User: The target is the ribosome maturation factor RimP from Desulfovibrionaceae.

Target sequence: MEQGSLAKKVSQFVEPTIESMGLTLWGVEVTSANRPAVIIYIDSENGVSIDQCAEVSRDVGLMLEVEEVIDSAYVLEVSSPGLERKFFKPEQMSAYVGKKIDIALVFSLEGRKKFKGLLQETDEEGLLLKLEDQEDPIKIEWDRIKKAKLIHEFK

Starting binder sequence: MLRARREPNPDDPDEVTFTLIGDDPEGRPVVLLTVTVRAPNVPFELDGAEVTSVEVNPLDAEHGTTPEEIIAELVRPRQ

Structure prediction before any mutation:
């Protein structure tokens, strides 16, 4: 799974501050917009509170501004993971074996860029995904995955 | 999901707006609180920033977290 250069730079700058607050940096996302949003995802074993989001937003916002980490206009967002949790690293996904996952590839394969299925396995090379319309699961290497997120289904 | 947005005013570089976004009972994103402050000094000196507006979503009034608590955290001096 690939991270853009700005997202990587921001991650490196903010991670020590976030971890010093007893929180985990889950990932960083930068939107494609005229005034991009820089979205910092934080996680905690006990859940993320309103106070924690505010504290991170304040401290990280000041740090990014002072250090001029981002050289253009942007909006800073600090977020907890939602029900459809985004994954940024392979090691984040192993705890979600048995859950339904939405995968987007870096390059389309035969006109198909998105895959939905049951996460059966993860290893150092990739993941094994059971699609609804096929009997055999497919192996997808980590390098081919652009985005991965948890699917939340009711019923 | 909780999301805190920090947005400088493009027409007034001394003004910053903080927006807190959460979920309504049905899991849809909703703005809980919007706070605008002025900080005419360099970013290190947000201590004592002047609050110029506060907007609270009526649904937020039922959360048990007060706007005053959130504002205090947003403008709290860096240690």
């Amino acid at each position: 799974m690939e991270q853009g250069s700005l997202a990587k730079k921001v991650s490196q700058f903010v991670e020590p501050t976030i971890e010093s607050m007893g929180l985990t940096l889950w990932g960083v996302e930068v939107t494609s917009a005229n005034r991009p949003a820089v979205i910092i995802y934080i996680d905690s074993e006990n859940g993320v509170s309103i106070d924690q989001c505010a504290e991170v937003s304040r401290d990280v916002g000041l740090m990014l501004e002072v250090e001029e980490v981002i050289d253009s206009a942007y909006v800073l967002e600090v977020s907890s993971p939602g029900l459809e949790r985004k994954f940024f690293k392979p090691e984040q996904m192993s705890a979600y074996v048995g859950k339904k996952i939405d995968i987007a590839l870096v390059f389309s394969l035969e006109g198909r860029k998105k895959f939905k299925g049951l996460l059966q396995e993860t290893d150092e090379e990739g993941l094994l995904l059971k699609l609804e319309d096929q009997e055999d699961p497919i192996k997808i290497e980590w390098d081919r995955i652009k985005k991965a997120k948890l699917i939340h289904e009711f019923k | 999901m909780l999301r805190a947005r920090r947005e400088p005013n493009p027409d007034d570089p001394d003004e910053v707006t903080f927006t807190l976004i959460g979920d309504d009972p049905e899991g849809r994103p909703v703005v809980l609180l919007t706070v605008t402050v002025r900080a005419p000094n360099v970013p290190f000196e947000l201590d004592g920033a002047e609050v110029t507006s506060v907007e609270v979503n009526p649904l937020d009034a039922e959360h048990g977290t007060t706007p005053e608590e959130i504002i205090a955290e947003l403008v709290r001096p860096r240690q």

Expert: Every structure here is a prediction, and every binding outcome is inferred from those structures rather than measured.

User: What does F44R do to the starting binder?

Expert: F44R leaves predicted affinity about the same. In this binder loop, phenylalanine rests against target V66, whereas arginine forms a salt bridge with target E68 and a hydrogen bond to the backbone of target E65. Binder R3 loses its salt bridge to target E77, so gains and losses may cancel. The starting binder remains the parent sequence.

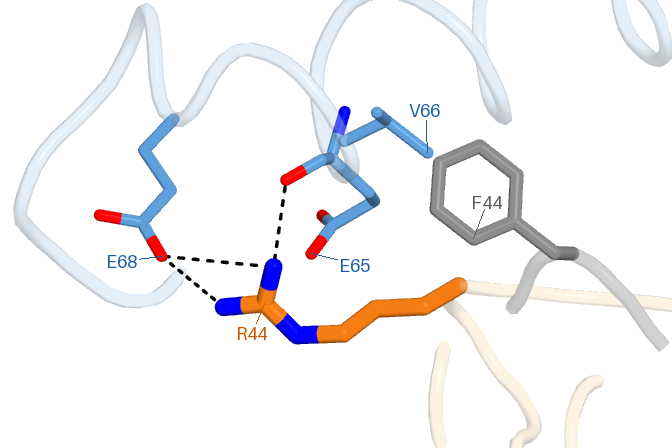
F44R, with the old side chain in gray, the new one in orange, and target E65, V66 and E68 in blue. Here and below, any dashes link polar atoms that lie close in one sampled model; the description keeps to bonds found in a majority of the models.

User: What about P77N?

Expert: P77N is predicted to bind more weakly. The loop proline only grazes target R58, yet with asparagine the binder cannot be placed reliably on the target. That faint contact hardly explains the loss, though proline's rigidity may help here. P77 stays.

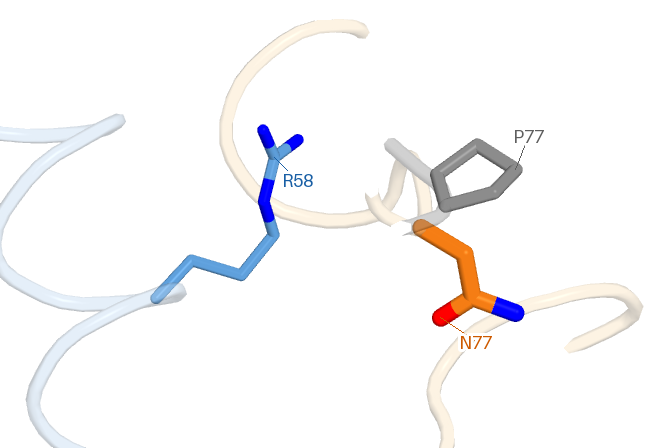
P77N beside target R58.

User: How does L20K fare?

Expert: Predicted affinity falls with L20K. Leucine in the binder's second strand lies against target I50, and the lysine design has no dependable binding pose. A charged group is probably a poor partner for this hydrophobic side chain. The parent sequence is unchanged.

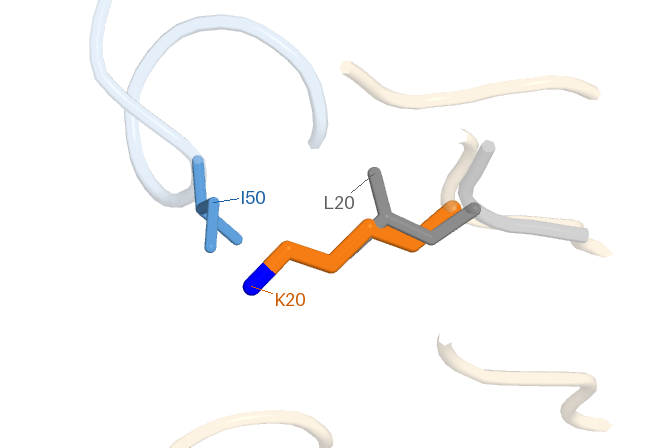
L20K overlaid on the parent's pose, near target I50.

User: And M1H/R6Q/L20Y/P43N together?

Expert: This design shows no clear predicted change. Binder H1 adds a hydrogen bond to target S79. In the first strand, Q6 keeps the backbone pairing with target L76 and trades contact with target G61 for a hydrogen bond to S57. Binder Y20 reaches target A54 as well as I50, and N43 touches target E65 as proline does. Binder E73 and L74 lose contact with target A54. The individual effects cannot be separated, and none of these mutations is kept.

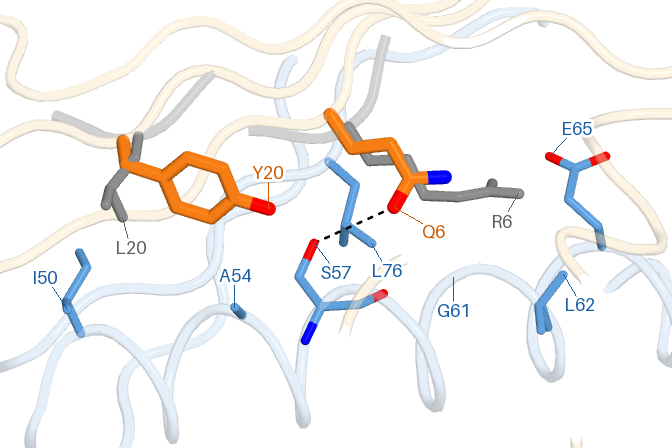
R6Q/L20Y among target residues including I50, A54, S57, G61 and L76.

User: What happens with E73L?

Expert: E73L brings a predicted gain. Glutamate in the binder's second helix sits against target A54 and E55, putting negative charges close together. Leucine instead leans on target D51, and its backbone hydrogen-bonds to target R58. Binder L20 also gains contact with target A54, and binder I70 with target D51. Relief of repulsion on this acidic target helix is a likely reason. This design becomes the parent sequence.

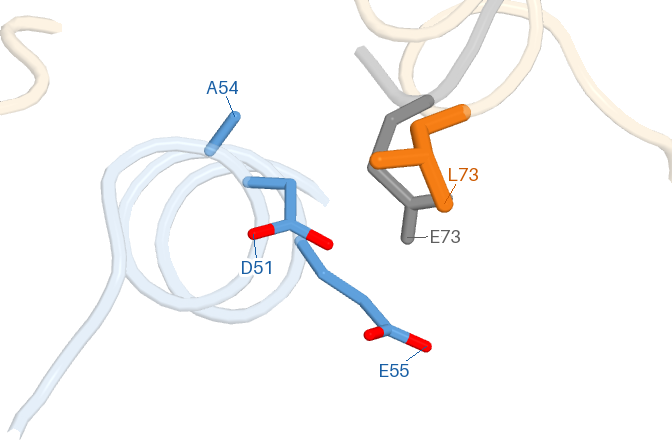
E73L facing target D51, A54 and E55.

User: What does L2V/L20F/F44R/E45N do on that parent?

Expert: Predicted affinity rises. Near the binder's N-terminus, V2 keeps the backbone hydrogen bonds to target S80, while its packing shifts from target S49 and I50 to V48, I50 and C53. Binder F20 covers target I50 and A54, as leucine does. Binder R44 exchanges packing against target E65 and V66 for a salt bridge with E68, and position 45 still only brushes target L62. A better hydrophobic fit may contribute, but no single mutation can take the credit. All four enter the parent sequence.

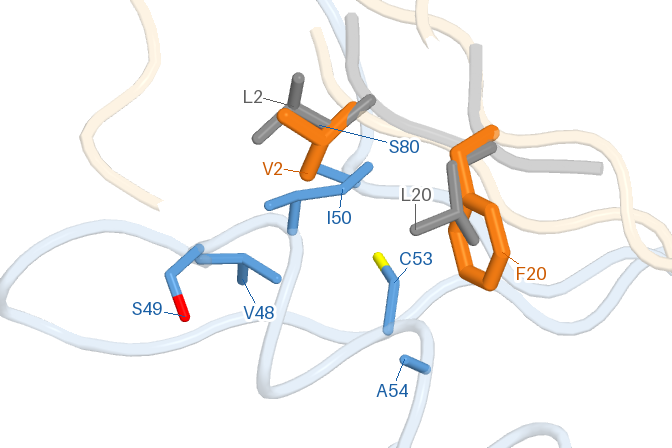
L2V/L20F with target V48, S49, I50, C53, A54 and S80.

User: How about I70V?

Expert: Predicted affinity holds steady with I70V. Isoleucine in the binder's second helix presses on target I50, while the shorter valine only skims target I50, D51 and A54. Binder H63 picks up contact with target I50, which may compensate. The parent sequence keeps I70.

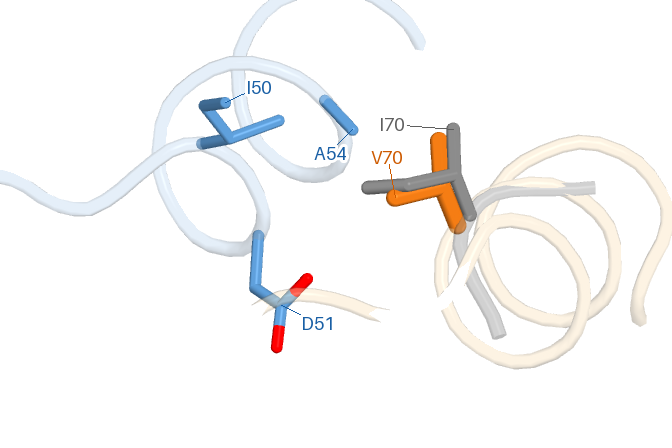
I70V near target I50, D51 and A54.

User: And R44K?

Expert: R44K is predicted to bind about as tightly as the parent. Lysine preserves the salt bridge to target E68 and adds packing against target E65 and V66. Either positive side chain seems to suit this acidic spot, and R44 stays.

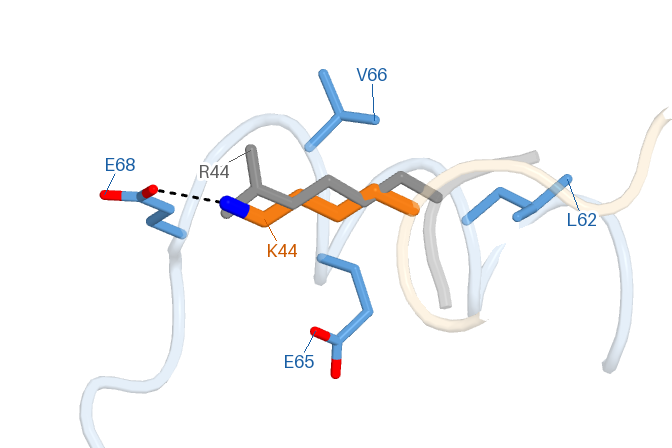
R44K with target L62, E65, V66 and E68.

User: What does P77N do in the current parent sequence?

Expert: Here P77N makes little difference to predicted affinity. Proline's glancing contact with target R58 disappears, and asparagine finds no lasting partner. Given the predicted loss in the starting binder, the effect appears to depend on the rest of the sequence. It is not carried forward.

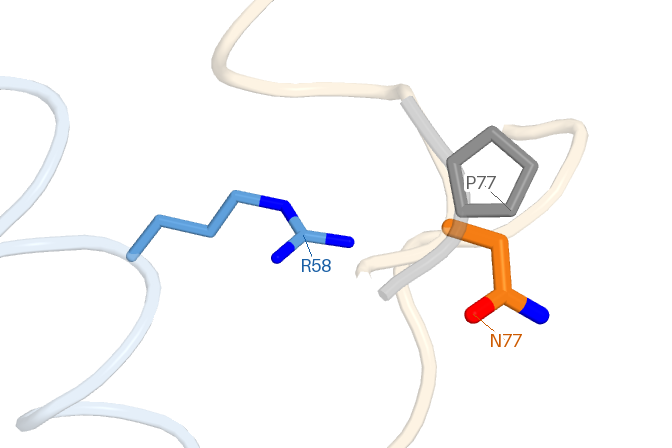
P77N in this parent sequence, beside target R58.

User: What is the result of E7G?

Expert: E7G gives a predicted loss. Glutamate in the binder's first strand forms a salt bridge with target R35 and lies against target V75. Glycine does neither, and its flexibility may also loosen the strand. New hydrogen bonds from binder R6 to the target backbone at S57 and R58 apparently fail to compensate, so E7 stays.

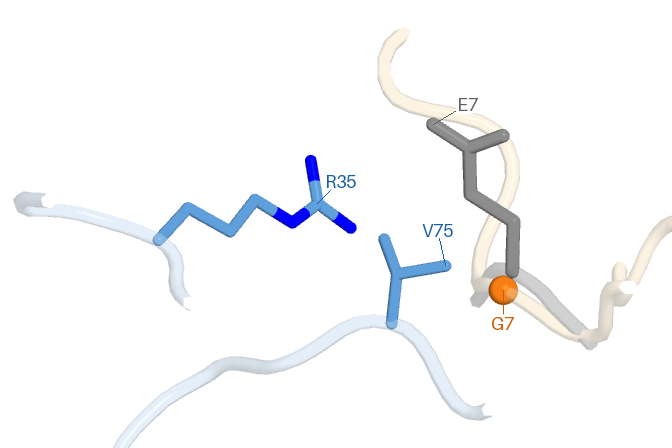
E7G next to target R35 and V75.

User: How does P8D/P10W/I70K/R78W compare?

Expert: This design is predicted to bind more weakly. Both loop tryptophans find partners, W10 on target S72 and A73, and W78 on target D59 and L62 in place of R58. However, binder D8 brings negative charge near target E65, and K70 gives up isoleucine's close contact with target I50. Salt bridges from binder R44 to target E68 and binder D47 to target R58 also vanish. These costs may outweigh the added packing, though no one mutation can be blamed. The parent sequence stands.

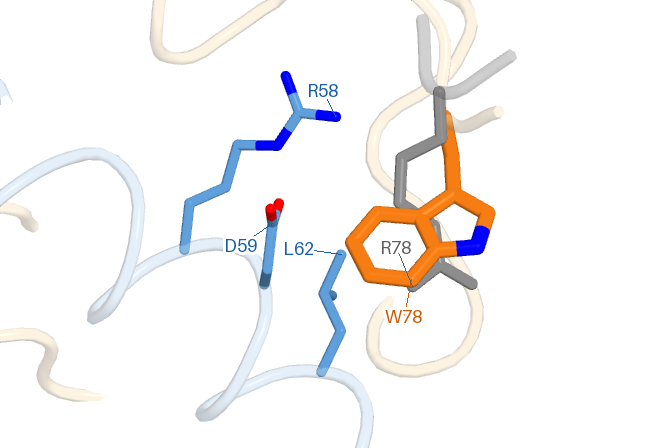
R78W with target R58, D59 and L62.

User: What about D60L?

Expert: D60L produces a large predicted gain. Neither aspartate nor leucine at this position in the binder's first helix makes a persistent target contact, and binder R76 even loses its bonds to target E55 and R58. The contacts therefore do not explain the result. An effect on the binder's own fold is one possibility. D60L joins the parent sequence.

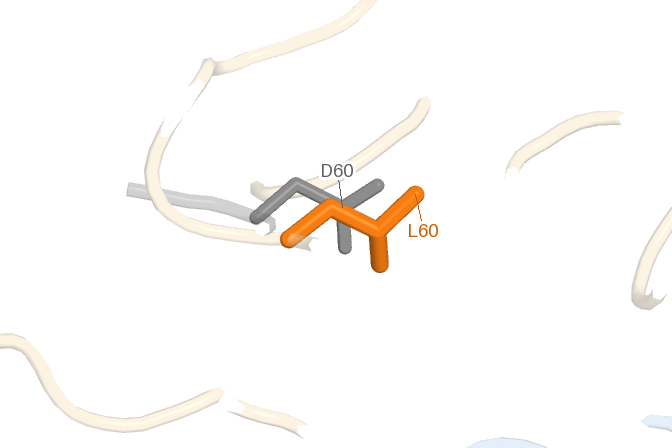
D60L, with no target residue close enough to be drawn.

User: What happens with R3A?

Expert: Predicted affinity stays level with R3A. Arginine in the binder's first strand forms a salt bridge with target E77 and a hydrogen bond with target S79, while alanine simply touches S79. The strand's backbone pairing may matter more than this side chain. The parent sequence retains R3.

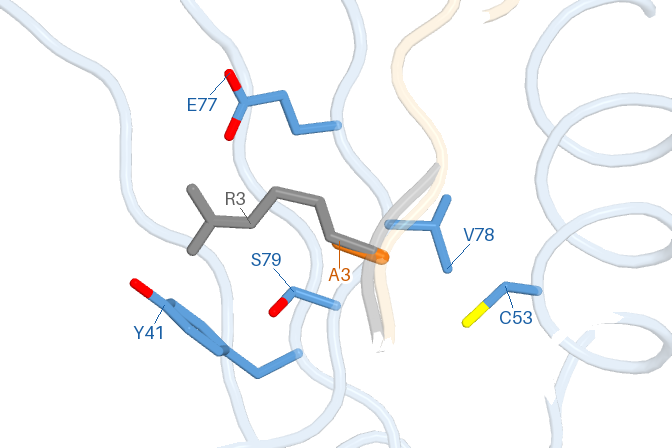
R3A among target residues including E77, V78 and S79.

User: And L59A/E69R/L73R/L74I?

Expert: There is no clear predicted gain or loss. Binder position 59 has no stable target contact either way. In the second helix, R69 removes a negative charge near target D51, and R73 forms salt bridges with target D51 and E55. Binder I74 still touches target A54 but loses the backbone hydrogen bond to target R58, and binder I70 loses contact with target D51 and A54. Better charge pairing may be offset by poorer packing. None is kept.

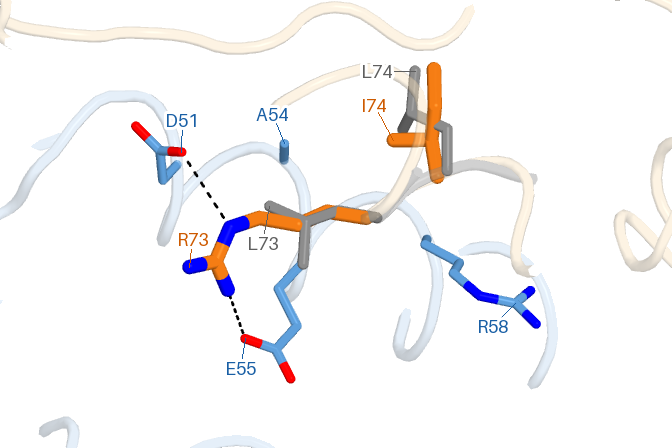
L73R/L74I facing target D51, A54, E55 and R58.

User: How does P8R do?

Expert: P8R leaves predicted affinity essentially unchanged. This position in the binder's first strand hydrogen-bonds to target R35 through its backbone with either residue. Arginine adds a salt bridge to target E65, but the one between binder D47 and target R58 is lost, perhaps an even trade. P8 stays.

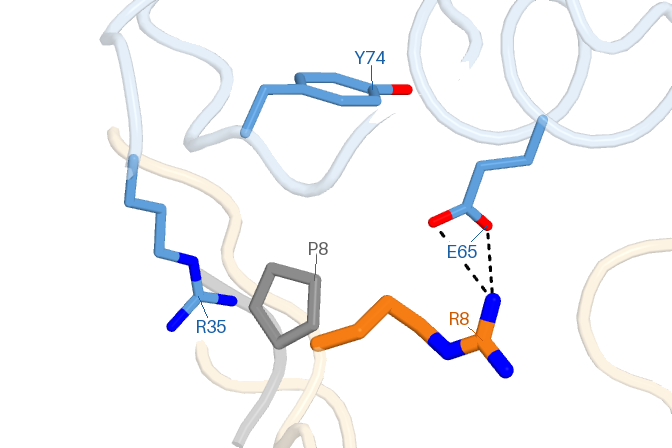
P8R near target R35, E65 and Y74.

User: What does R5K change?

Expert: R5K roughly matches the parent in predicted affinity. Arginine in the first strand lies across target V75 and E77 and forms a salt bridge with the latter. Lysine keeps only the packing on target E77, which suggests that this bridge is dispensable here. The parent sequence is unchanged.

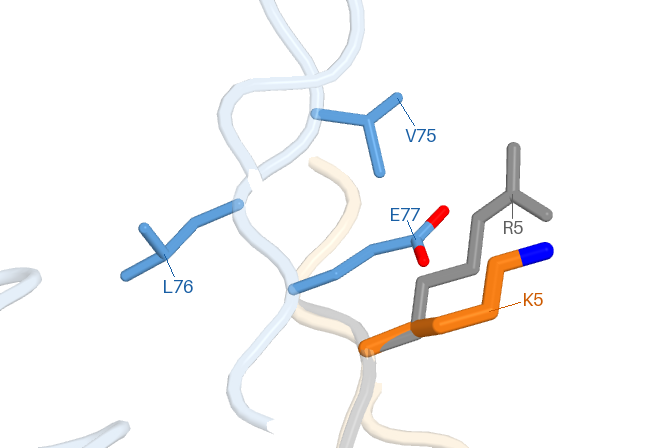
R5K alongside target V75, L76 and E77.

User: What about P43L?

Expert: P43L is predicted to bind more tightly. The loop proline scarcely reaches target L62 and E65, whereas leucine settles against E65. Binder R6 also gains hydrogen bonds to target Y74 and the backbone of target G61. Leucine may fit the nonpolar stem of the glutamate better, or losing proline may let the loop adjust. The mutation is kept.

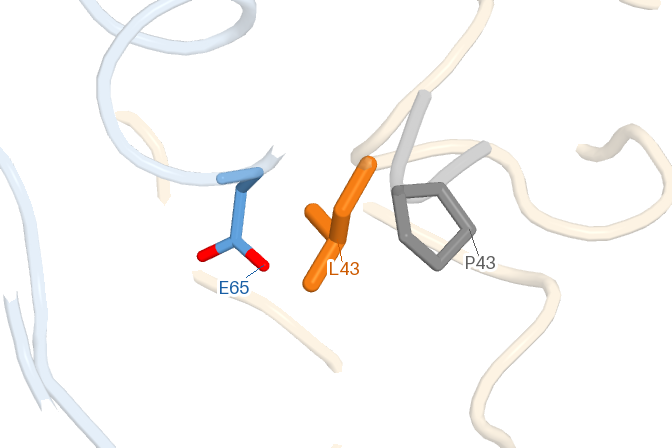
P43L beside target E65.

User: Which design is best overall, and what does this target want from a binder?

Expert: The best carries L2V/L20F/P43L/F44R/E45N/D60L/E73L, with a confidently modelled interface and a large predicted gain over the starting binder.

Its sequence is: MVRARREPNPDDPDEVTFTFIGDDPEGRPVVLLTVTVRAPNVLRNLDGAEVTSVEVNPLLAEHGTTPEEIIALLVRPRQ

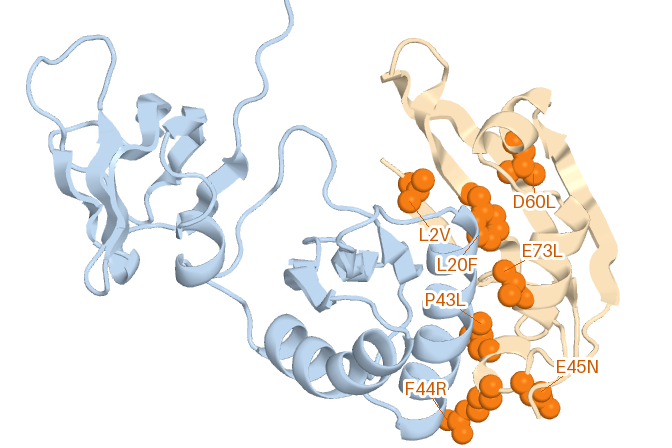
The whole complex, with the target in pale blue, the binder in pale orange and the side chains that differ from the start as orange spheres.

The predictions favor an N-terminal segment that pairs with the target's strand, using the backbones of binder positions 2, 4 and 6 against target S80, V78 and L76. Binder positions 3, 5 and 8 tolerate the single substitutions tried, while position 7 prefers glutamate, which rests on target V75, to glycine.

They also favor hydrophobic side chains at binder positions 2, 20, 70 and 74, covering the patch around target I50, C53 and A54. Beside target D51 and E55, binder position 73 does better with leucine than glutamate, and accepts arginine in combination with other mutations. Near target E65 and E68, leucine suits binder position 43, and either arginine or lysine serves at 44. Leucine at binder position 60 is strongly favored despite having no lasting target contact.

The predictions argue against lysine facing target I50, negative charge beside the target's acidic residues, and glycine at position 7 of the pairing strand. An added salt bridge alone is no assurance of a predicted gain.